Biochemist: The target is a CMP/dCMP-type deaminase domain-containing protein from Oikopleura dioica: MPPQAAILVRDSPEASEILVDALETVIKNPLGHAALNLVAKAAGMGEYILTGLEVYMYREPCLMCSMALSHSRIKRLFYLKKCGTDGSCGTRESIHTLPALNHRFQVFYGGFEDRRGEKRKAE

The starting nanobody is: QVQLVESGGGLVQAGGSLRLSCAASGISDPPLAMAWYRQDPGKQRALVARIFFGGRANYDDSVKGRFTISRDNAKNTVHLQMNSLKPEDTAVYYCNALSFTDLRRYWGQGTQVTVSS

The two are predicted to dock like this:
């Protein structure tokens, strides 16, 4: 199974820019999830709040990673593979839609399908 | 071993069209992003268009409205539809892919596009 991967993207009318990327480091650190590593790496570059930014991940984030992305105030998440056991942005939980959290964000899977209201797959 | 193979280049008259294609092999999942770059003699490769696995695309200002990038995730292919071609579009065009699983960038061998007046 490939390691979890995440990238941070700034999307503007002029261009999309890949800012940072991260792989999971769970062999050395069980809490070394890719989204957490991504947020830490962005902070090291001076990006402490990720408002308006997009995140692309290989697999659906677990609850811990989903909360980290929410607290970082991202605009959108894209992931390729569902996670049936602990996926928290559409499969087991949908924390990106929770009214109790002070931030909600859009989530697309596989090809821009909304996990709660499928509309269209990406080409 | 990841390999990118371009096709569709050639000679065309100004105002004409070409469709570039690039197939990625040696991968089991769609690349995170696929892109077309161009290289002019003596210059570094420059981004022409990029498309993420979810379909979002970006274009260099010089080609907006004339070129369209698209991808087929099931076949791991990317296409560049080049319309209203100008002599200035003459270059070697390279396919590029960003792999999701190792975050490495892979390049094709390039295909020549020549636009005559």
């Amino acid at each position: 199974m490939p390691p979890q991967a995440a990238i941070l993207v700034r999307d503007s009318p002029e261009a999309s820019e890949i800012l940072v990327d991260a792989l999971e480091t769970v062999i050395k650190n069980p809490l070394g999830h890719a989204a957490l590593n991504l947020v830490a790496k962005a902070a090291g570059m001076g990006e402490y709040i990720l408002t308006g930014l997009e995140v692309y991940m290989y697999r659906e984030p677990c609850l811990m990673c989903s909360m980290a992305l929410s607290h970082s105030r991202i605009k959108r998440l894209f992931y390729l593979k569902k996670c049936g056991t602990d996926g928290s942005c559409g499969t087991r939980e949908s924390i990106h839609t929770l009214p109790a959290l002070n931030h909600r964000f859009q989530v697309f899977y596989g090809g821009f399908e909304d996990r709660r209201g499928e509309k269209r797959k990406a080409e | 071993q990841v390999q990118l193979v371009e096709s569709g280049g050639g000679l065309v008259q100004a105002g004409g069209s070409l469709r570039l294609s690039c197939a990625a092999s040696g991968i089991s999942d769609p690349p995170l992003a696929m892109a077309w770059y161009r290289q002019d003699p003596g210059k570094q490769r420059a981004l022409v268009a990029r498309i993420f696995f979810g379909g979002r695309a970006n274009y260099d200002d010089s080609v907006k409205g004339r070129f369209t990038i698209s991808r087929d995730n099931a076949k791991n292919t990317v296409h560049l539809q080049m319309n209203s071609l100008k002599p200035e579009d003459t270059a070697v065009y390279y396919c590029n892919a960003l792999s999701f699983t190792d975050l490495r960038r892979y390049w094709g061998q390039g295909t020549q596009v020549t636009v005559s007046s």

How does it sit?

Structural biologist: Its CDR2 aromatics, Phe52 and Phe53, lie against target Tyr56. In CDR3, Phe100 and Leu103 cover largely hydrophobic patches, while CDR1 Asp29 pairs with target Lys81. All structures and effects here come from computation, not experiment.

Biochemist: What does L103H do?

Structural biologist: The leucine rests on target Ala5, Asp21, Ala22 and Leu23. Predicted binding is reduced, so the start remains our reference, the best design so far. Histidine keeps those neighbours and hydrogen-bonds to Asp21, but may be too polar for this patch.

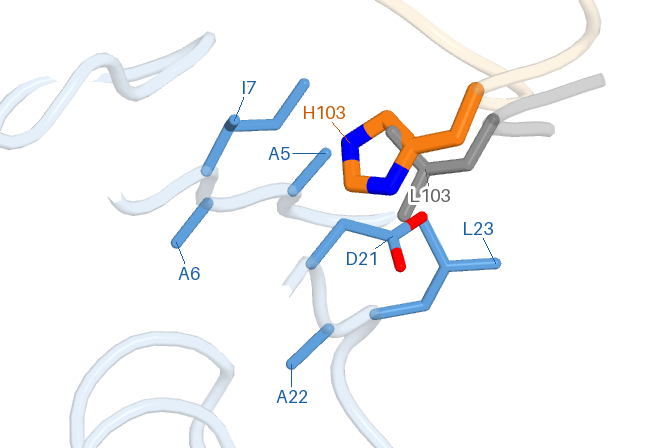
L103H near target Asp21 and Leu23, with the old side chain gray, the new orange and target residues blue. Each close-up shows one of several predicted models, with close polar atoms joined by dashes; only those that persist from model to model count as bonds in the text.

Biochemist: And G54N, in CDR2?

Structural biologist: The glycine only grazes target Phe112. The modelled interface improves, making this the reference. Asparagine reaches target Phe78 and Lys119, probably filling unused space.

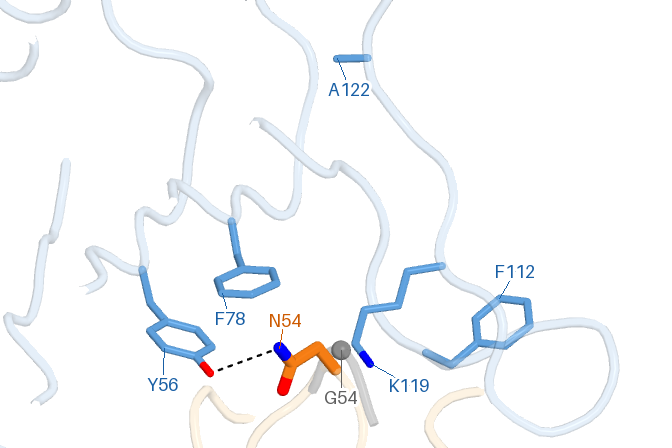
G54N near target Phe78, Phe112 and Lys119.

Biochemist: What about F53Q, N54W and R56K together?

Structural biologist: Binder Phe53 lies among target Tyr56, Phe78 and Leu80, Asn54 meets Phe78 and Lys119, and Arg56 pairs with Asp11 and Glu54. Predicted binding is improved, and all three carry forward. The nanobody shifts. Glutamine contacts target Phe112, lysine retains the Asp11 salt bridge, and tryptophan spans Ile7, Val9, Tyr56 and Phe112 while hydrogen-bonding to Ser16. Its broad ring plausibly suits that hydrophobic surface, though this step isolates no mutation.

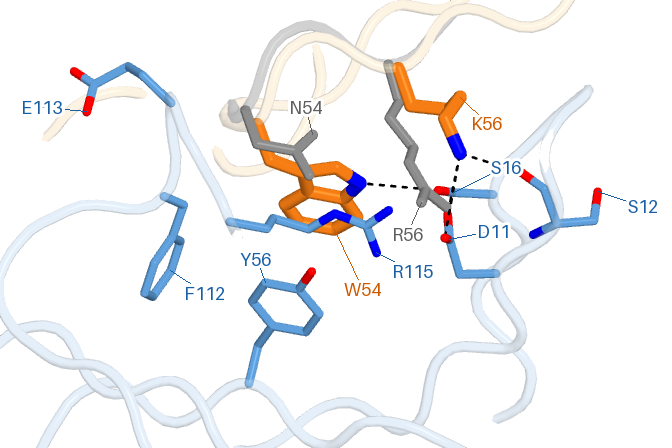
R56K and N54W near target Asp11, Ser16 and Phe112, with the old binder overlaid on the new pose.

Biochemist: Then K56R with D102Y?

Structural biologist: The lysine engages target Asp11 and the Ser12 backbone, while the CDR3 aspartate scarcely reaches target Leu23. There is a predicted gain, and this becomes the reference. Arginine adds a hydrogen bond to the target's Pro13 backbone, and tyrosine lies against Pro2 and Pro3. Either arginine's extra donors or the ring-on-proline packing could be responsible.

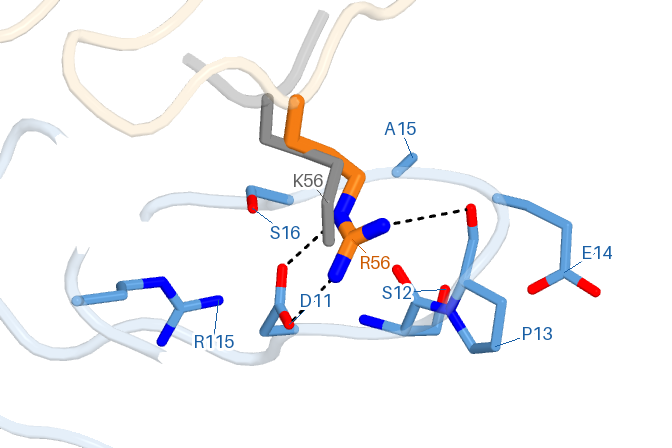
K56R near target Asp11, Ser12 and Pro13.

Biochemist: How do S28T and T101S fare?

Structural biologist: CDR1 Ser28 has no lasting contact, and CDR3 Thr101 touches target Pro2. Predicted binding is unchanged, so neither is kept. Position 28 stays unengaged and the new serine just brushes Pro2, suggesting that contact contributes little.

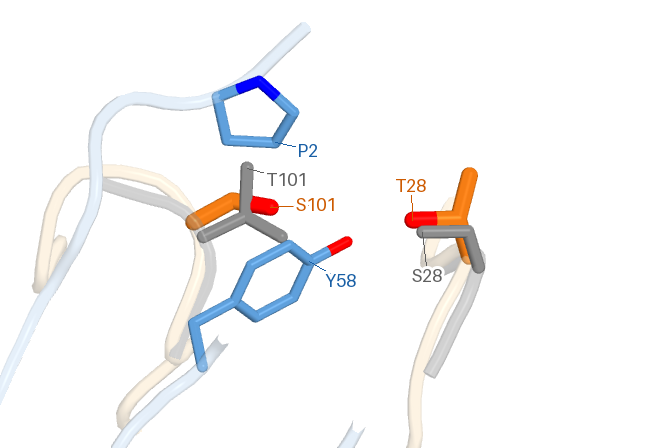
T101S and S28T, with target Pro2 and Tyr58.

Biochemist: What happens with Q53F?

Structural biologist: The glutamine hydrogen-bonds to the target's Phe112 backbone and contacts Glu113. The mutation is predicted to be deleterious and is dropped. Phenylalanine meets target Tyr56, Leu80 and Phe112, but the pose moves and binder Trp54 leaves target Val9. Glutamine's hydrogen bond may help seat the tryptophan.

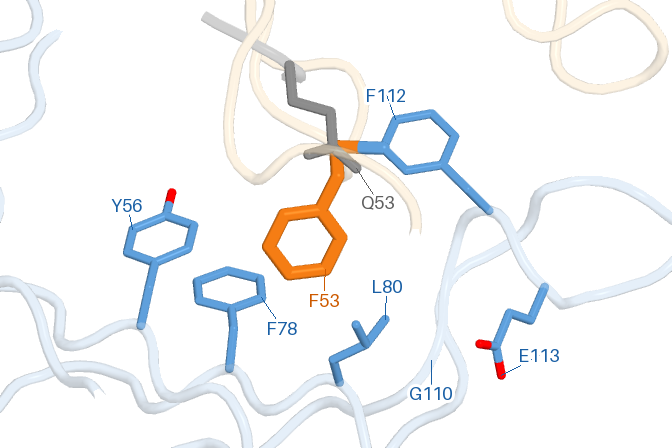
Q53F near target Tyr56, Leu80 and Phe112.

Biochemist: And P30I with W54N?

Structural biologist: CDR1 Pro30 now has no stable partner, whereas Trp54 touches target Val9, Ser16, Tyr56, Phe112 and Arg115. The modelled interface deteriorates sharply, and the reference stands. In a shifted pose, isoleucine merely skims the target and asparagine hydrogen-bonds to target Tyr56, probably a poor exchange for the ring's packing.

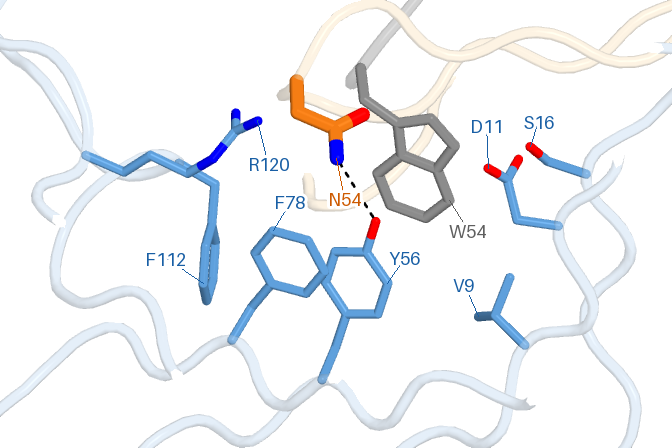
W54N near target Val9, Ser16 and Tyr56.

Biochemist: Suppose Q53F comes with N58S and Y102D?

Structural biologist: Binder Gln53 bonds to the target backbone at Phe112, CDR2 Asn58 does so at Ser16, and Tyr102 covers target Pro2 and Pro3. The predicted loss is large, so none is retained. Both bonds and the proline packing disappear as the nanobody moves, with phenylalanine settling by target Phe78 and serine by Ala15. This costs more than Q53F alone, so losing the tyrosine may matter, though N58S could contribute.

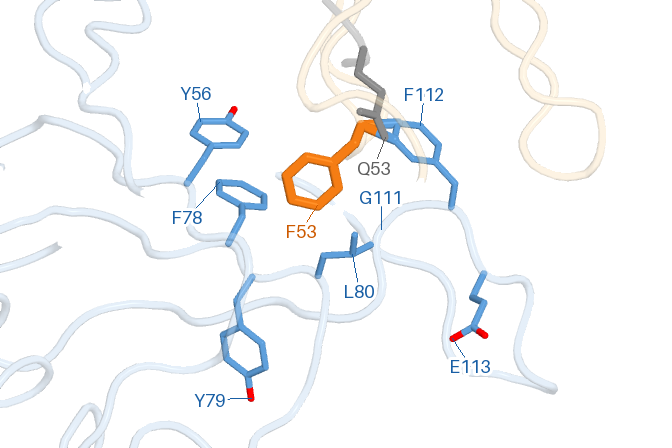
Q53F near target Phe78, Tyr79 and Leu80.

Biochemist: What about W54N alone?

Structural biologist: Tryptophan stretches from target Val9 to Phe112 and bonds to Ser16. Predicted binding is greatly reduced, so tryptophan stays. Asparagine contacts target Phe78 and Phe112, but the pose changes and binder Arg56 loses both backbone hydrogen bonds. The large ring apparently holds neighbouring contacts in place too.

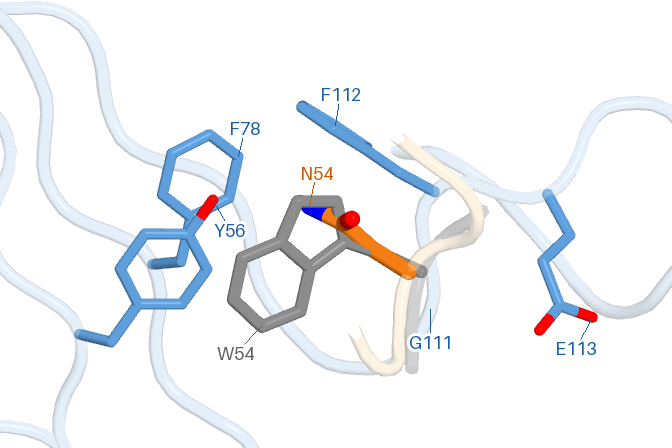
W54N near target Phe78 and Phe112, with the old binder overlaid on the new pose.

Biochemist: In CDR3, what do F100L, T101Y and L103Q do?

Structural biologist: Binder Phe100 nestles among target Ala5, Ala6, Tyr56, Met57, Tyr58 and Phe112. Thr101 meets target Pro2, and Leu103 the patch around Ala22. The set is predicted to be strongly deleterious and is discarded. Tyrosine adds target Tyr58, but leucine gives up Ala5, Ala6 and Met57, and glutamine loses Asp21 and Ala22. Poorer hydrophobic filling seems likely, though the effects cannot be separated.

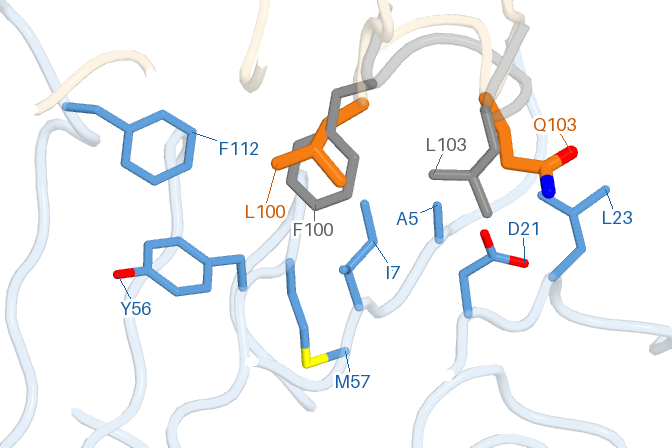
F100L and L103Q near target Ala5, Leu23 and Met57.

Biochemist: And F52Y?

Structural biologist: The phenylalanine leans on target Ser16 and Ile18. The mutation is predicted to be neutral, leaving the reference in place. Tyrosine keeps both contacts and adds a hydrogen bond to the Ser16 backbone, which perhaps only replaces one to water.

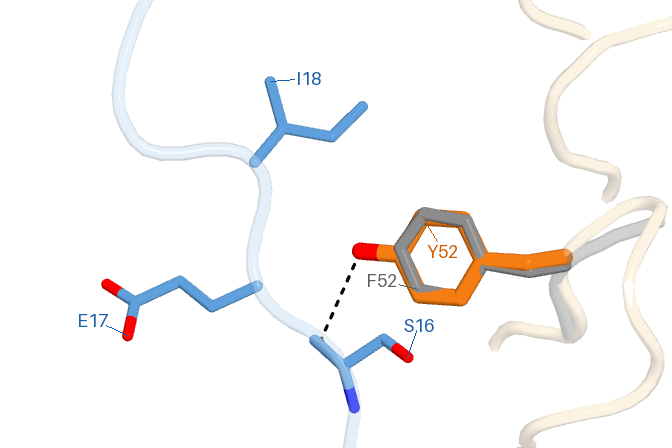
F52Y near target Ser16 and Ile18.

Biochemist: How does W54N behave alongside N58S?

Structural biologist: Both original residues hydrogen-bond to target Ser16, with tryptophan also covering Val9. Predicted binding is reduced, and the pair is dropped. In the altered pose, the new asparagine bonds to target Tyr56 and serine keeps the Ser16 backbone bond. The loss is milder than with W54N alone, so serine may accommodate the shift.

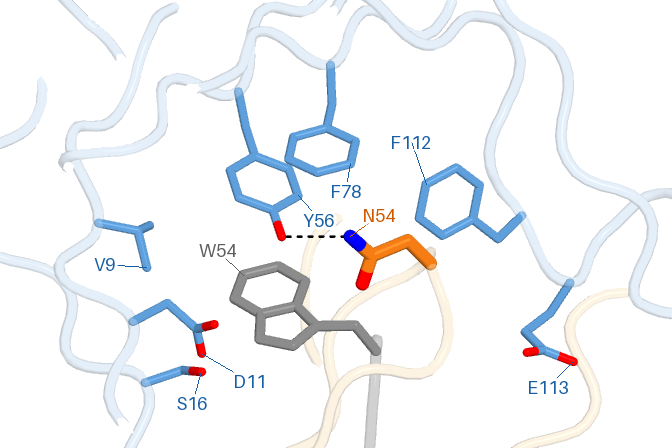
W54N near target Tyr56, Phe78 and Phe112.

Biochemist: What follows from R56Y, L98Y and T101Q?

Structural biologist: The arginine holds target Asp11 and the Ser12 and Pro13 backbones. CDR3 Leu98 hardly reaches target Ile18, and Thr101 touches Pro2. The modelled interface deteriorates, so the reference holds. Binder Tyr98 gains a hydrogen bond to target Asp21 and glutamine keeps Pro2, but arginine's replacement merely rests on Ala15 and Ser16. Losing the salt bridge and backbone bonds probably outweighs the addition.

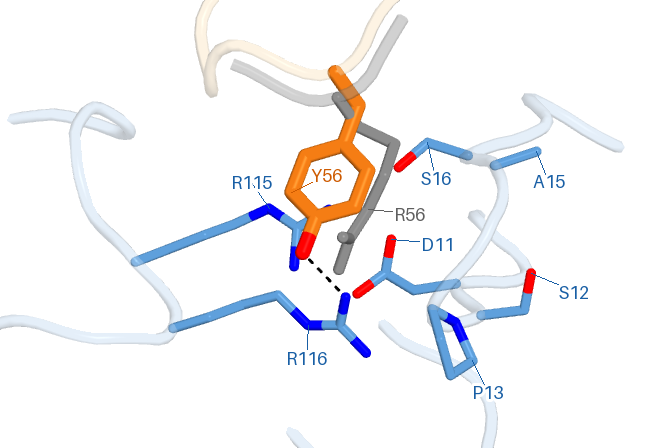
R56Y near target Asp11, Ala15 and Ser16.

Biochemist: And Q53F, W54N and N58S combined?

Structural biologist: The glutamine bonds to target Phe112, and the other two to Ser16. Predicted binding is unchanged, and the reference is kept. The nanobody repositions, with phenylalanine on target Tyr56, Phe78 and Leu80, asparagine bonded to Tyr56, and serine against Ala15 and Ser16. Since Q53F and the other pair each bring predicted losses, the effects are not additive. The loop may favor one aromatic at either 53 or 54, each with its own pose.

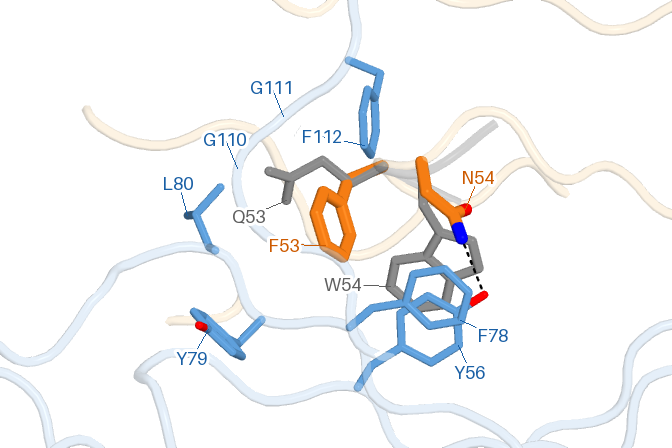
W54N and Q53F near target Tyr56, Phe78 and Leu80, with the old binder overlaid on the new pose.

Biochemist: What about W54R, N58T and L103W?

Structural biologist: Binder Trp54 covers the target's Val9 patch, Asn58 contacts Ala15 and Ser16, and Leu103 sits by Ala22. A large predicted loss rules the set out. No reliable pose emerges, so contacts cannot explain it.

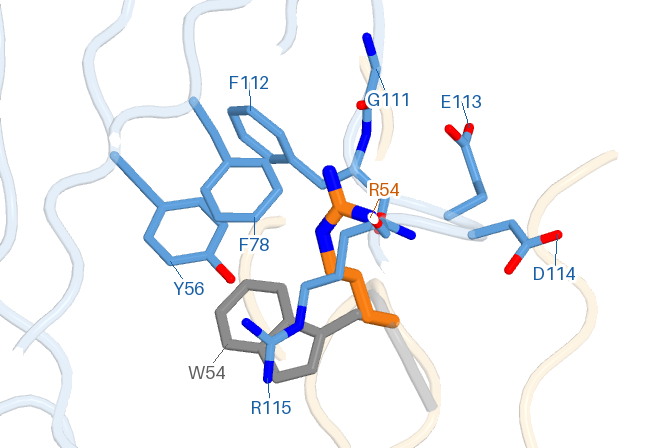
W54R near target Tyr56, Phe112 and Arg115, with the variant overlaid on the earlier pose.

Biochemist: And W54G?

Structural biologist: That removes the ring touching target Val9, Ser16, Tyr56, Phe112 and Arg115. Predicted binding is reduced, and glycine is not adopted. It only grazes target Phe112 and Glu113, and binder Arg56 loses its backbone bonds as the pose shifts, again suggesting that tryptophan anchors the loop. The contacts do not explain why glycine costs less than asparagine here.

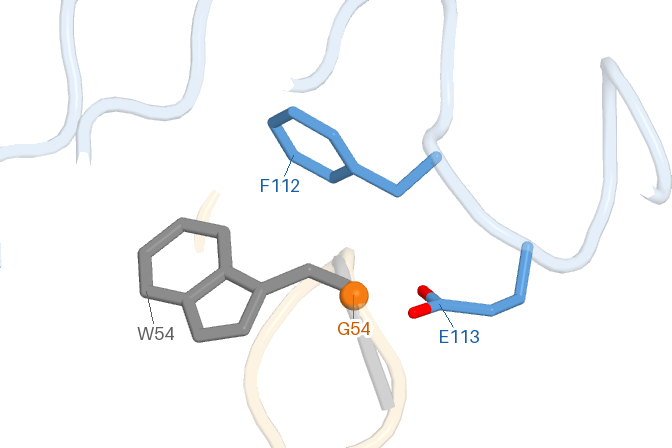
W54G near target Phe112 and Glu113, with the old binder overlaid on the new pose.

Biochemist: Which design comes out best overall?

Structural biologist: The reference from the fourth step, carrying F53Q, G54W and D102Y, with Arg56 restored. Predicted binding is greatly improved over the start, with moderate confidence in the modelled interface. Its sequence is: QVQLVESGGGLVQAGGSLRLSCAASGISDPPLAMAWYRQDPGKQRALVARIFQWGRANYDDSVKGRFTISRDNAKNTVHLQMNSLKPEDTAVYYCNALSFTYLRRYWGQGTQVTVSS

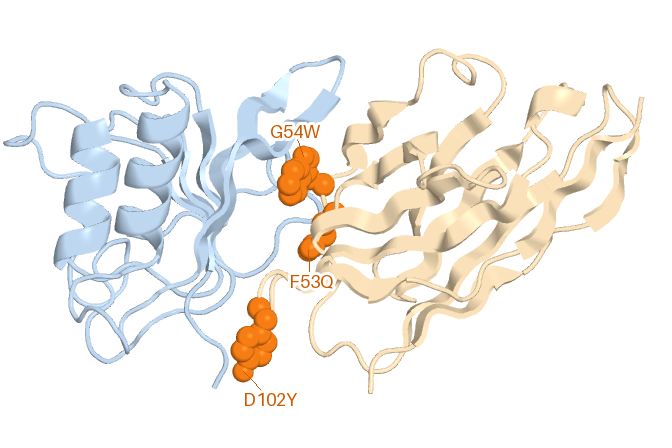
The final complex, with the target pale blue, the binder pale orange and side chains that differ from the start as orange spheres.

Biochemist: So what does this target want from a binder?

Structural biologist: In CDR2, the predictions favor tryptophan at 54 against target Val9, Tyr56 and Phe112, glutamine at 53 to bond with the backbone, and a positive hydrogen-bond donor at 56 facing target Asp11. Binder Phe53 with Asn54 and Ser58 is a comparable alternative, and position 52 accepts phenylalanine or tyrosine.

In CDR3, they favor leucine at 103 and, on evidence from combined mutations only, aromatics at 100 and 102. They argue against polar residues at 103, losing the charge at 56, shrinking Trp54 on its own, or placing Phe53 beside it. An extra hydrogen bond does not by itself ensure a predicted gain.